The target, a bacterial nuclear transport factor 2 family protein: MACHGLVTHRQHSLPGMPGAVSNRGPGHRWLKDSAPPMQSETSPALRVVREYLAALQAGVAGDDLARFFTPDAIQVELPNALNPGGQTSDLPAILSRSLQGRQVLASQTFEILGELAAGDNVAVEARWTGVLAIPLGALSAGAQMRAHFAMFFETREGLIHRQRNYDCFEKW

The starting binder, a 116-residue nanobody: QLQLVESGGGLVQAGGSMRLSCAASGSISGYFMGWHRQAPGKQRELVAAISDGTIYYDDSVKGRFTISRDNTKNTVYLQMNSLKVEDTAVYYCARLQSGPGLSLYWGQGTQVTVSS

Computed backbone of the complex, before any changes:
Amino acid sequence: MACHGLVTHRQHSLPGMPGAVSNRGPGHRWLKDSAPPMQSETSPALRVVREYLAALQAGVAGDDLARFFTPDAIQVELPNALNPGGQTSDLPAILSRSLQGRQVLASQTFEILGELAAGDNVAVEARWTGVLAIPLGALSAGAQMRAHFAMFFETREGLIHRQRNYDCFEKW
Amino acid sequence: QLQLVESGGGLVQAGGSMRLSCAASGSISGYFMGWHRQAPGKQRELVAAISDGTIYYDDSVKGRFTISRDNTKNTVYLQMNSLKVEDTAVYYCARLQSGPGLSLYWGQGTQVTVSS
């Protein structure tokens, strides 16, 4: 069963309050750099989510991922083509699954298409590409898979406390 | 957490047959399930895979091996016929799933030894 209609249109980044301390500077509307460095404000919620996705992309796994999560974090994966029953994972399971992922993927990327942050909540729309480390069905090692992710995070004190993923895998 | 337990391995003469079983502690319906093998000194390789509508076989086993599943028993099978010495390996059951990215759950493996 494929994920239908889960692609959300990108909206404006959360309006920021002036005065947040940042190397990118405080200011309004926090977007990717497209001009000389301007003051920008990134909420702690948005910061940890971006850092988490960047860590996954860099191949960080296992205990080194624990620092992004509260100890009682819950990660929910909604039913999708590769996990039709869905799954709920606590922190130990989150870390263990990340190690298993390194056995399947030679690399992966998250192209962020849109972000929304409101208080402790973050929503991210991303295009995911995974390069296989092992064959998978008709795909050889080195082949690519693609997916469209909608990811929803709730943070507490700058750490991920709950996450819900809607993963729409392209046909492979 | 999902557990996968393989059974049915052992010693068999070349030309013989053997059936492996993989019992899952959770549902396998709709999941991509696979049998992999690892011979001494070699990398683990996919041998056969099954989803609800698609079956894959590595060229080295086509016509000799048959993968099947019983979703009511959460069990995947690998029927191996016309066994060759080259089929000697530890055979692992795996369930592919998503997460952020992809992951595999592995069993602990079962040894298959084919003697000449």
């Amino acid at each position: 069963m494929a994920c239908h209609g889960l692609v959300t249109h990108r909206q404006h980044s959360l309006p920021g309050m002036p005065g947040a301390v940042s190397n990118r500077g405080p200011g309004h509307r926090w977007l990717k750099d497209s001009a000389p460095p301007m003051q920008s404000e990134t909420s702690p919620a948005l910061r940890v989510v971006r850092e988490y996705l960047a860590a996954l992309q860099a191949g960080v796994a296992g205990d080194d991922l624990a620092r992004f999560f509260t100890p009682d974090a819950i990660q929910v994966e909604l039913p999708n083509a590769l996990n039709p029953g869905g799954q709920t994972s606590d922190l130990p399971a989150i870390l263990s699954r990340s190690l298993q992922g390194r056995q399947v993927l030679a690399s992966q990327t998250f192209e962020i298409l849109g972000e929304l942050a409101a208080g402790d909540n973050v929503a991210v729309e991303a295009r995911w590409t995974g390069v296989l480390a092992i064959p998978l069905g008709a795909l050889s090692a080195g082949a690519q898979m693609r997916a469209h992710f909608a990811m929803f995070f709730e943070t507490r004190e700058g750490l991920i406390h709950r996450q819900r993923n809607y993963d729409c895998f392209e046909k492979w | 957490q999902l557990q996968l337990v393989e059974s049915g391995g052992g010693l068999v003469q070349a030309g013989g047959s053997m059936r492996l079983s993989c019992a899952a502690s959770g549902s396998i319906s709709g999941y991509f399930m696979g049998w992999h093998r690892q011979a001494p000194g070699k990398q683990r390789e996919l041998v056969a895979a099954i989803s609800d509508g698609t079956i894959y076989y590595d060229d080295s086993v086509k016509g000799r091996f048959t993968i099947s599943r019983d979703n009511t028993k959460n069990t995947v099978y690998l029927q191996m016929n016309s066994l060759k010495v080259e089929d000697t390996a530890v055979y692992y059951c795996a369930r592919l799933q998503s997460g952020p990215g992809l992951s595999l759950y592995w069993g602990q493996g079962t040894q298959v030894t084919v003697s000449s």

The site combines target helices, strands and loops. Nonpolar target residues such as L82, V104, L105 and I134 lie among polar ones such as E77, N83 and Q87. The nanobody meets them mainly through CDR3, with help from CDR1, CDR2 and the framework. Numbering runs sequentially along each chain, not by an antibody scheme.

Every structure and binding outcome here is a computed prediction, not a measurement. Each step mutates the incumbent, the best design so far, and is compared with it.

## Step 1: G30M

G30M seems to leave predicted affinity about intact. In CDR1, glycine only grazes target A81 and P84, whereas methionine rests against P84. Elsewhere, binder Q1 loses its hydrogen bond to target S96. The exchange brings no clear benefit, and the starting design remains the incumbent.

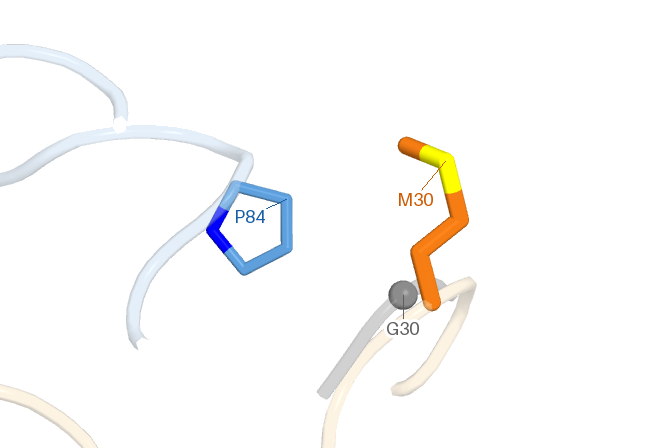
G30M beside target P84, with the old side chain gray, the new one orange and target residues blue. Here and below, any dashes link polar atoms that lie close in one sampled model; the text goes by what most predictions agree on, which may be fewer bonds.

## Step 2: L102F

With L102F, predicted binding weakens. This CDR3 leucine sits among target V104, L105, W128 and F169. Phenylalanine keeps those partners, adds target L82 and M145, and forms a backbone hydrogen bond with target G101. However, binder L46 leaves target L136, and binder Q1 loses its bond to target S96. The larger ring may fit only at a cost elsewhere. Leucine stays.

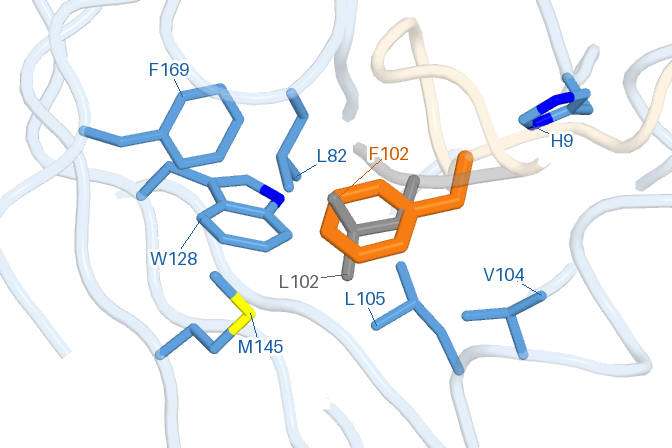
L102F among target L82, V104, L105, W128, M145 and F169.

## Step 3: P100M

When it comes to P100M, modelled binding gets better. Proline in CDR3 scarcely reaches target Y52, L56 and Q75. Methionine settles against target Y52, L56, F110 and M151, a nonpolar group well suited to a long, flexible side chain. That packing apparently outweighs the hydrogen bonds lost from binder Q1 to target S96 and from the binder's S98 backbone to target R97. P100M is carried forward.

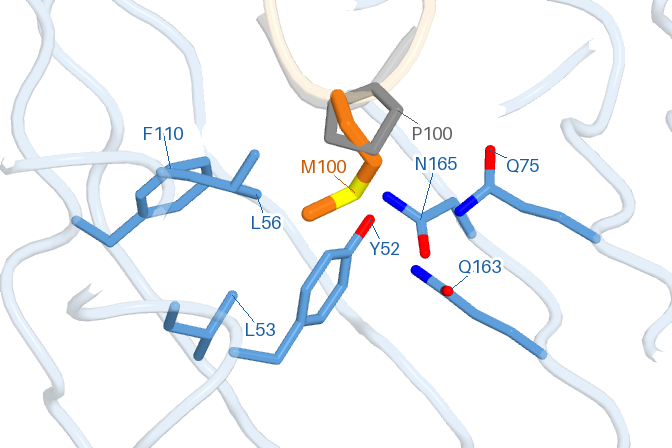
P100M with target Y52, L53, L56, Q75 and F110.

## Step 4: Q97T+L104S

When introduced into the incumbent, Q97T+L104S impairs predicted binding. Binder position 97 trades a hydrogen bond with target Q87 for one with N83. At binder position 104, serine only brushes target V104, against which leucine lies snugly, and binder L102 also loses target F169. Reduced nonpolar packing is a plausible cause, but the effects of these CDR3 mutations cannot be separated. Neither is kept.

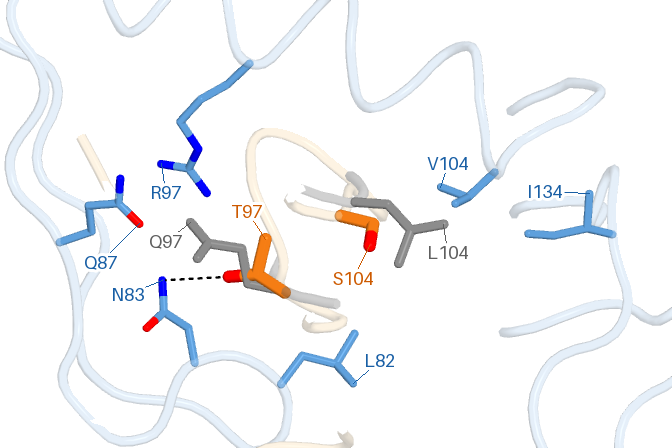
Q97T+L104S with target N83, Q87, V104 and I134.

## Step 5: S98G

Carrying S98G, the binder is expected to bind less readily. The CDR3 serine hydrogen-bonds to target E77 and N80 and touches F169. Glycine gives these up and makes a backbone bond to target R97, which probably cannot replace a hydroxyl placed among polar partners. Serine stays.

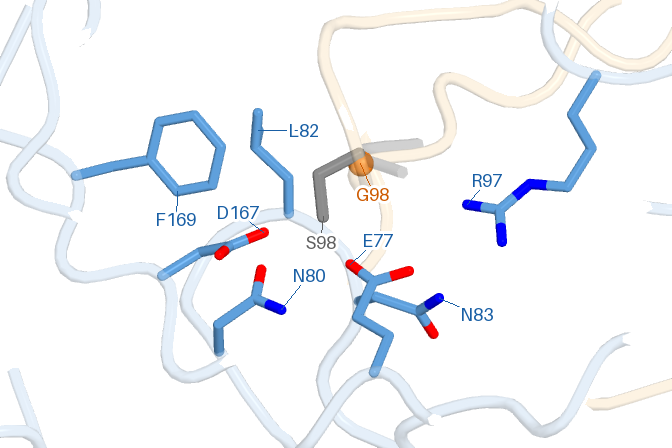
S98G near target E77, N80, R97 and F169.

## Step 6: Y31N

Y31N appears to diminish predicted affinity. The CDR1 tyrosine lies along target N83 and P84, hydrogen-bonding to N83 and the backbone of G85. Asparagine bonds to the backbone of target L82 instead, and seems too small to cover this loop. Despite new bonds from binder S98 to target R97 and D167, the incumbent stands.

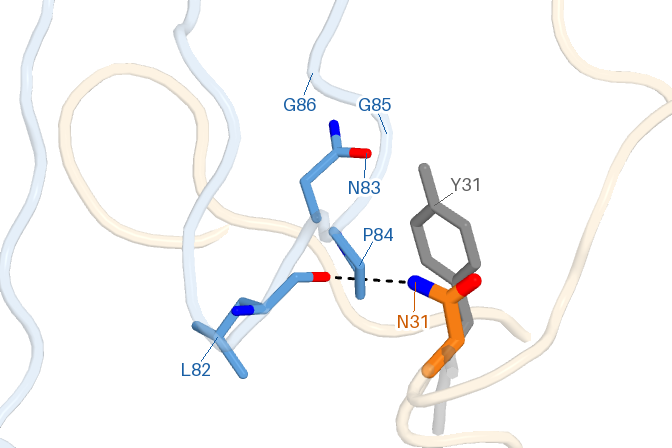
Y31N against the target loop from L82 to G86.

## Step 7: Y31N+R95K

With Y31N+R95K, computed binding weakens. Asparagine again exchanges the tyrosine's contacts for a bond to the target L82 backbone. In CDR3, R95 has no lasting target contact, and lysine merely skims target N83. It does not rescue Y31N, and both mutations are dropped.

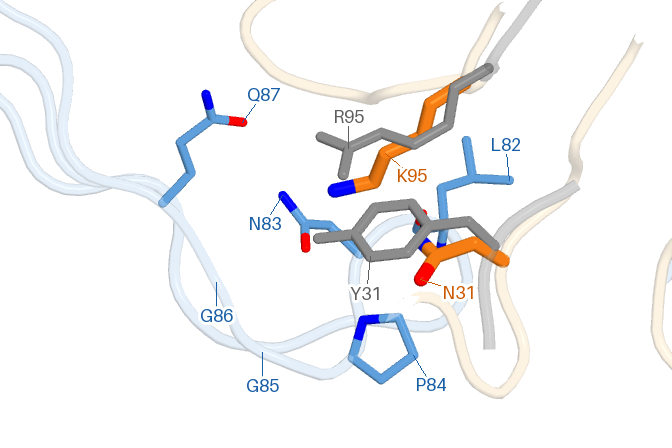
Y31N+R95K beside target residues L82 to Q87.

## Step 8: L104H

As for L104H, predicted binding gets far worse. Leucine makes nonpolar contact with target V104, where a polar histidine ring may be poorly tolerated. No reliable bound arrangement emerges for the variant, so there are no new contacts to test that explanation. The incumbent is unchanged.

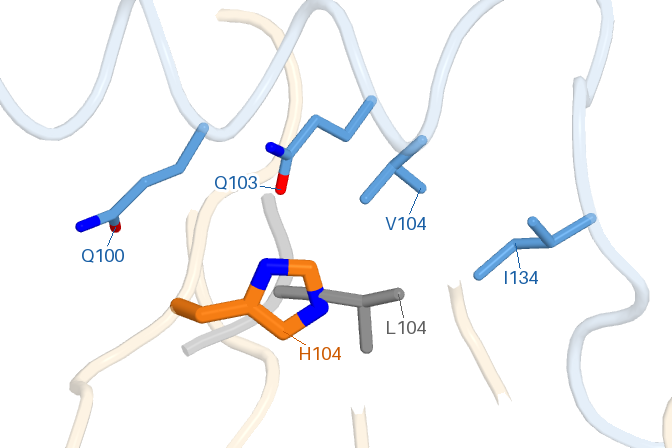
L104H with target Q100, Q103, V104 and I134.

## Step 9: L102G

Introduced into this binder, L102G severely impairs predicted binding. Glycine removes the side chain lodged among target V104, L105, W128 and F169, and may also loosen CDR3, although the variant cannot be placed on the target with confidence. Together with L102F, this suggests a need for nonpolar bulk of about leucine's size. L102 is retained.

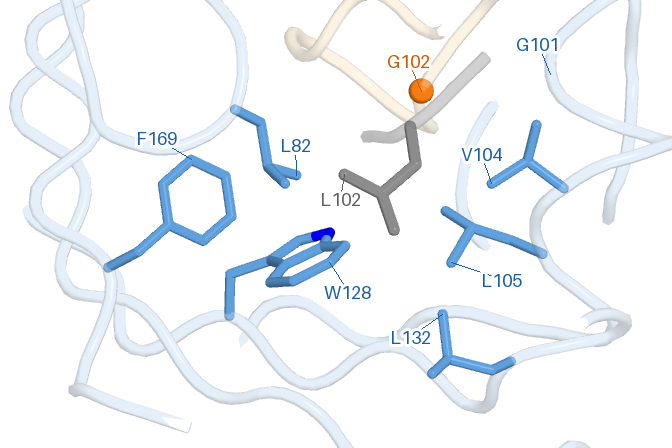
L102G among target V104, L105, W128 and F169.

## Step 10: S51F+L104F

Given S51F+L104F, the binder is predicted to bind more readily. In CDR2, a serine with no stable target contact becomes a ring lying against target L82 and W172. In CDR3, F104 keeps leucine's contact with target V104 and extends to Q103 and I134. The binder's S98 backbone gains bonds to target N83 and Q87, while binder Q97 loses its bond to Q87. Both rings plausibly bury more nonpolar surface, but neither can be credited alone. The pair joins the incumbent.

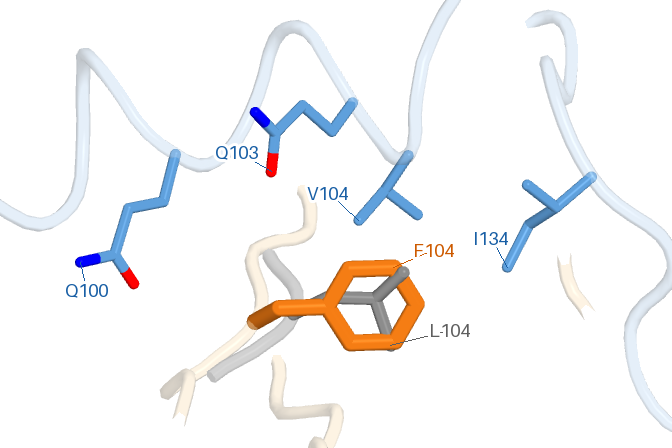
L104F with target Q100, Q103, V104 and I134.

## Step 11: S98R+F104H

S98R+F104H seems to diminish predicted affinity sharply. A long, charged arginine replaces the small serine bonded to target E77 and N80, while histidine replaces the ring covering target V104 and I134. The modelled complex is too uncertain to supply new contacts. The result agrees with L104H, leaving arginine's share unknown, and both are discarded.

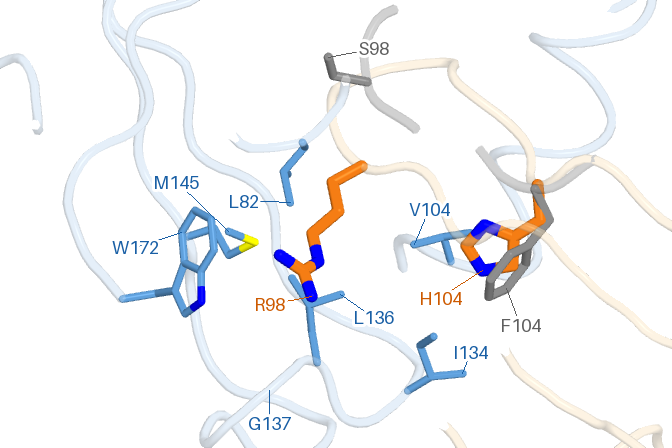
S98R+F104H laid onto the incumbent's pose, with target L82, V104, I134, L136 and W172.

## Step 12: Y31F

With Y31F, modelled binding weakens. Phenylalanine still lies on target N83 and P84, but the hydrogen bonds to N83 and the G85 backbone disappear. Binder S98 also loses its backbone bond to target N83. Since the mutation removes only a hydroxyl, that group probably contributes beyond the ring's packing. Tyrosine stays.

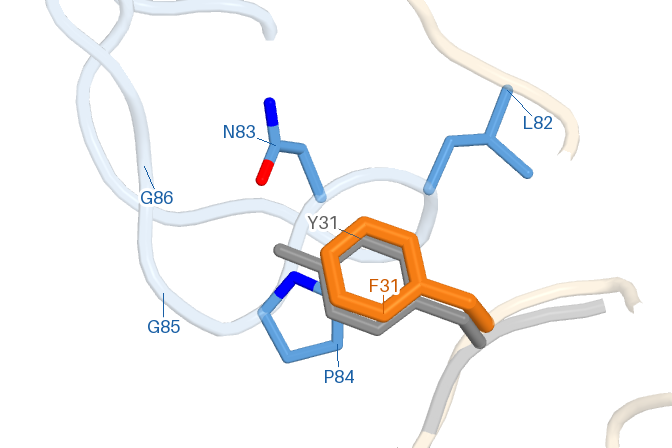
Y31F beside target N83, P84 and G85.

## Step 13: F32I+Q97L

In the case of F32I+Q97L, predicted binding gets much worse. Isoleucine in CDR1 preserves contact with target L136, while binder position 97 shifts from target N83 to Q87 and R97. Binder F51 loses target L82, and the binder's S98 backbone swaps its bonds to target N83 and Q87 for one to R97. Leucine among polar neighbours may disturb CDR3, but the contacts do not explain so large a drop or identify the mutation responsible. Neither is adopted.

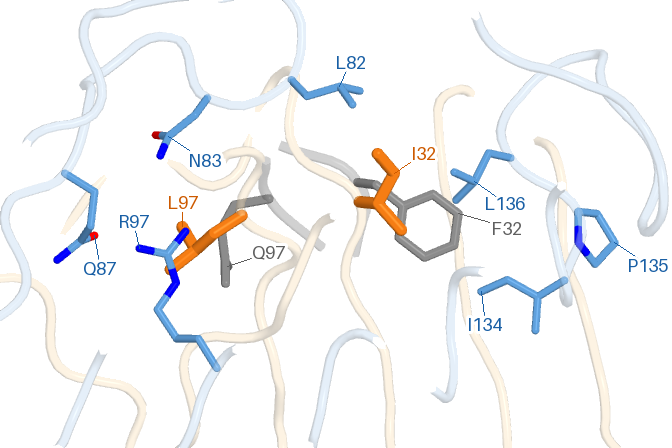
F32I+Q97L with target L82, N83, Q87, R97 and L136.

## Step 14: S103G

When introduced into the incumbent, S103G improves predicted binding. The CDR3 serine leans on target R97 and Q100, whereas glycine lightly touches target Q100, G101 and V104. Binder D52 gains a hydrogen bond to target W172, binder Q97 moves from target N83 to R97, and binder S98 loses bonds to target N80 and N83. These contacts give no obvious reason for the gain; perhaps glycine lets the loop settle with less strain. S103G is carried forward.

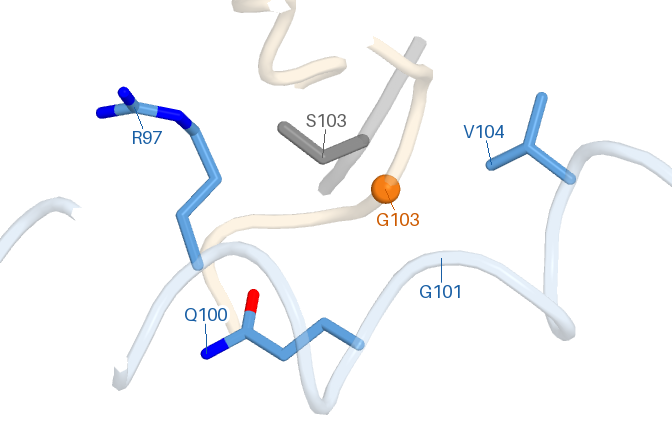
S103G beside target R97, Q100, G101 and V104.

## Step 15: G99K

Bearing G99K, the binder is expected to bind less readily. This CDR3 glycine bonds through its backbone to target E77 and R97. Lysine keeps only the E77 bond and reaches target W128, F149 and F169. Meanwhile, binder M100 loses target M151, and binder S98 loses its backbone bond to target Q87. Burying a charge or crowding the loop may cost more than the added packing returns. Glycine stays.

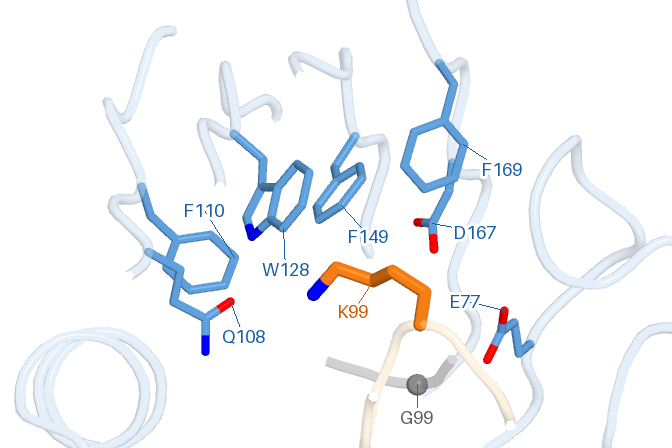
G99K among target E77, W128, F149 and F169.

## Step 16: F104Q

F104Q appears to diminish computed affinity greatly. Glutamine still touches target V104 and adds a backbone bond to target Q100, but gives up the ring's packing with target Q103 and I134. The bonds from binder D52 to target W172 and binder G99 to target R97 also go. As with histidine, polarity seems ill suited here, and F104 is retained.

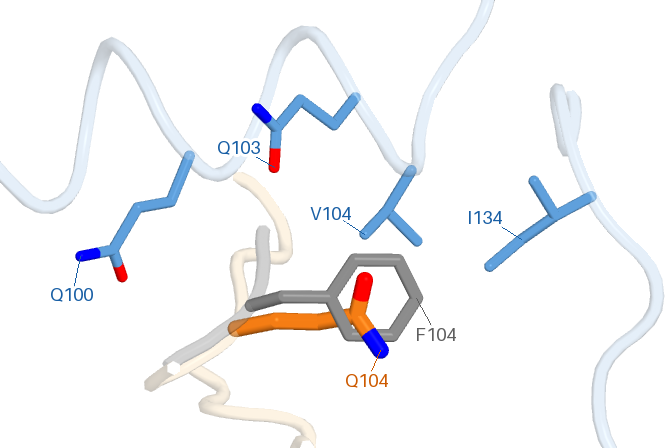
F104Q with target Q100, Q103, V104 and I134.

## The resulting design

The best design carries S51F+P100M+S103G+L104F. It is predicted to bind far better than the start, and its interface is modelled with confidence.

Its sequence: QLQLVESGGGLVQAGGSMRLSCAASGSISGYFMGWHRQAPGKQRELVAAIFDGTIYYDDSVKGRFTISRDNTKNTVYLQMNSLKVEDTAVYYCARLQSGMGLGFYWGQGTQVTVSS

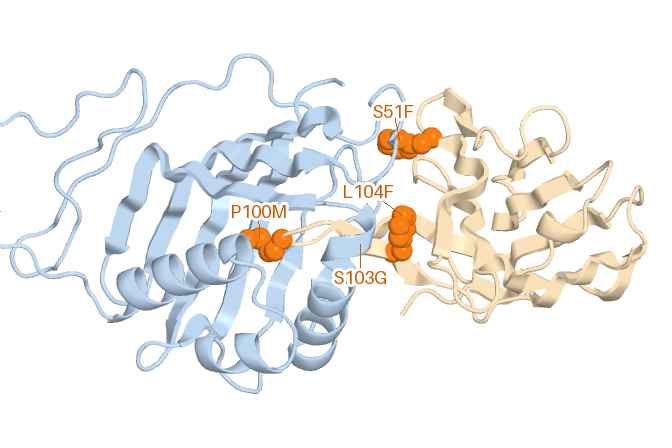
The whole final complex, with the target pale blue, the binder pale orange and side chains that differ from the start as orange spheres.

The predictions favor a binder whose CDR3 supplies well-fitted nonpolar side chains: methionine at 100 for target L56, F110 and M151, leucine at 102 for target L82, V104 and L105, and phenylalanine at 104 for target Q103, V104 and I134. The gain with binder F104 is seen together with F51 in CDR2, which covers target L82, L136 and W172.

Around this packing, they favor specific hydrogen bonds and small residues. Binder Y31 offers both ring and hydroxyl to the target's N83 to G85 loop, binder S98 bonds to target E77, and glycine is preferred to the alternatives tried at binder positions 99 and 103.

They disfavor polar side chains at binder position 104, enlarging or removing the side chain at 102, lysine at 99, and removing the hydroxyl at 31 or 98. Replacing binder Q97 also fares poorly, though it is tested only alongside other mutations. Added contacts alone do not ensure better predicted binding, so each new side chain should also be judged by what its neighbours lose.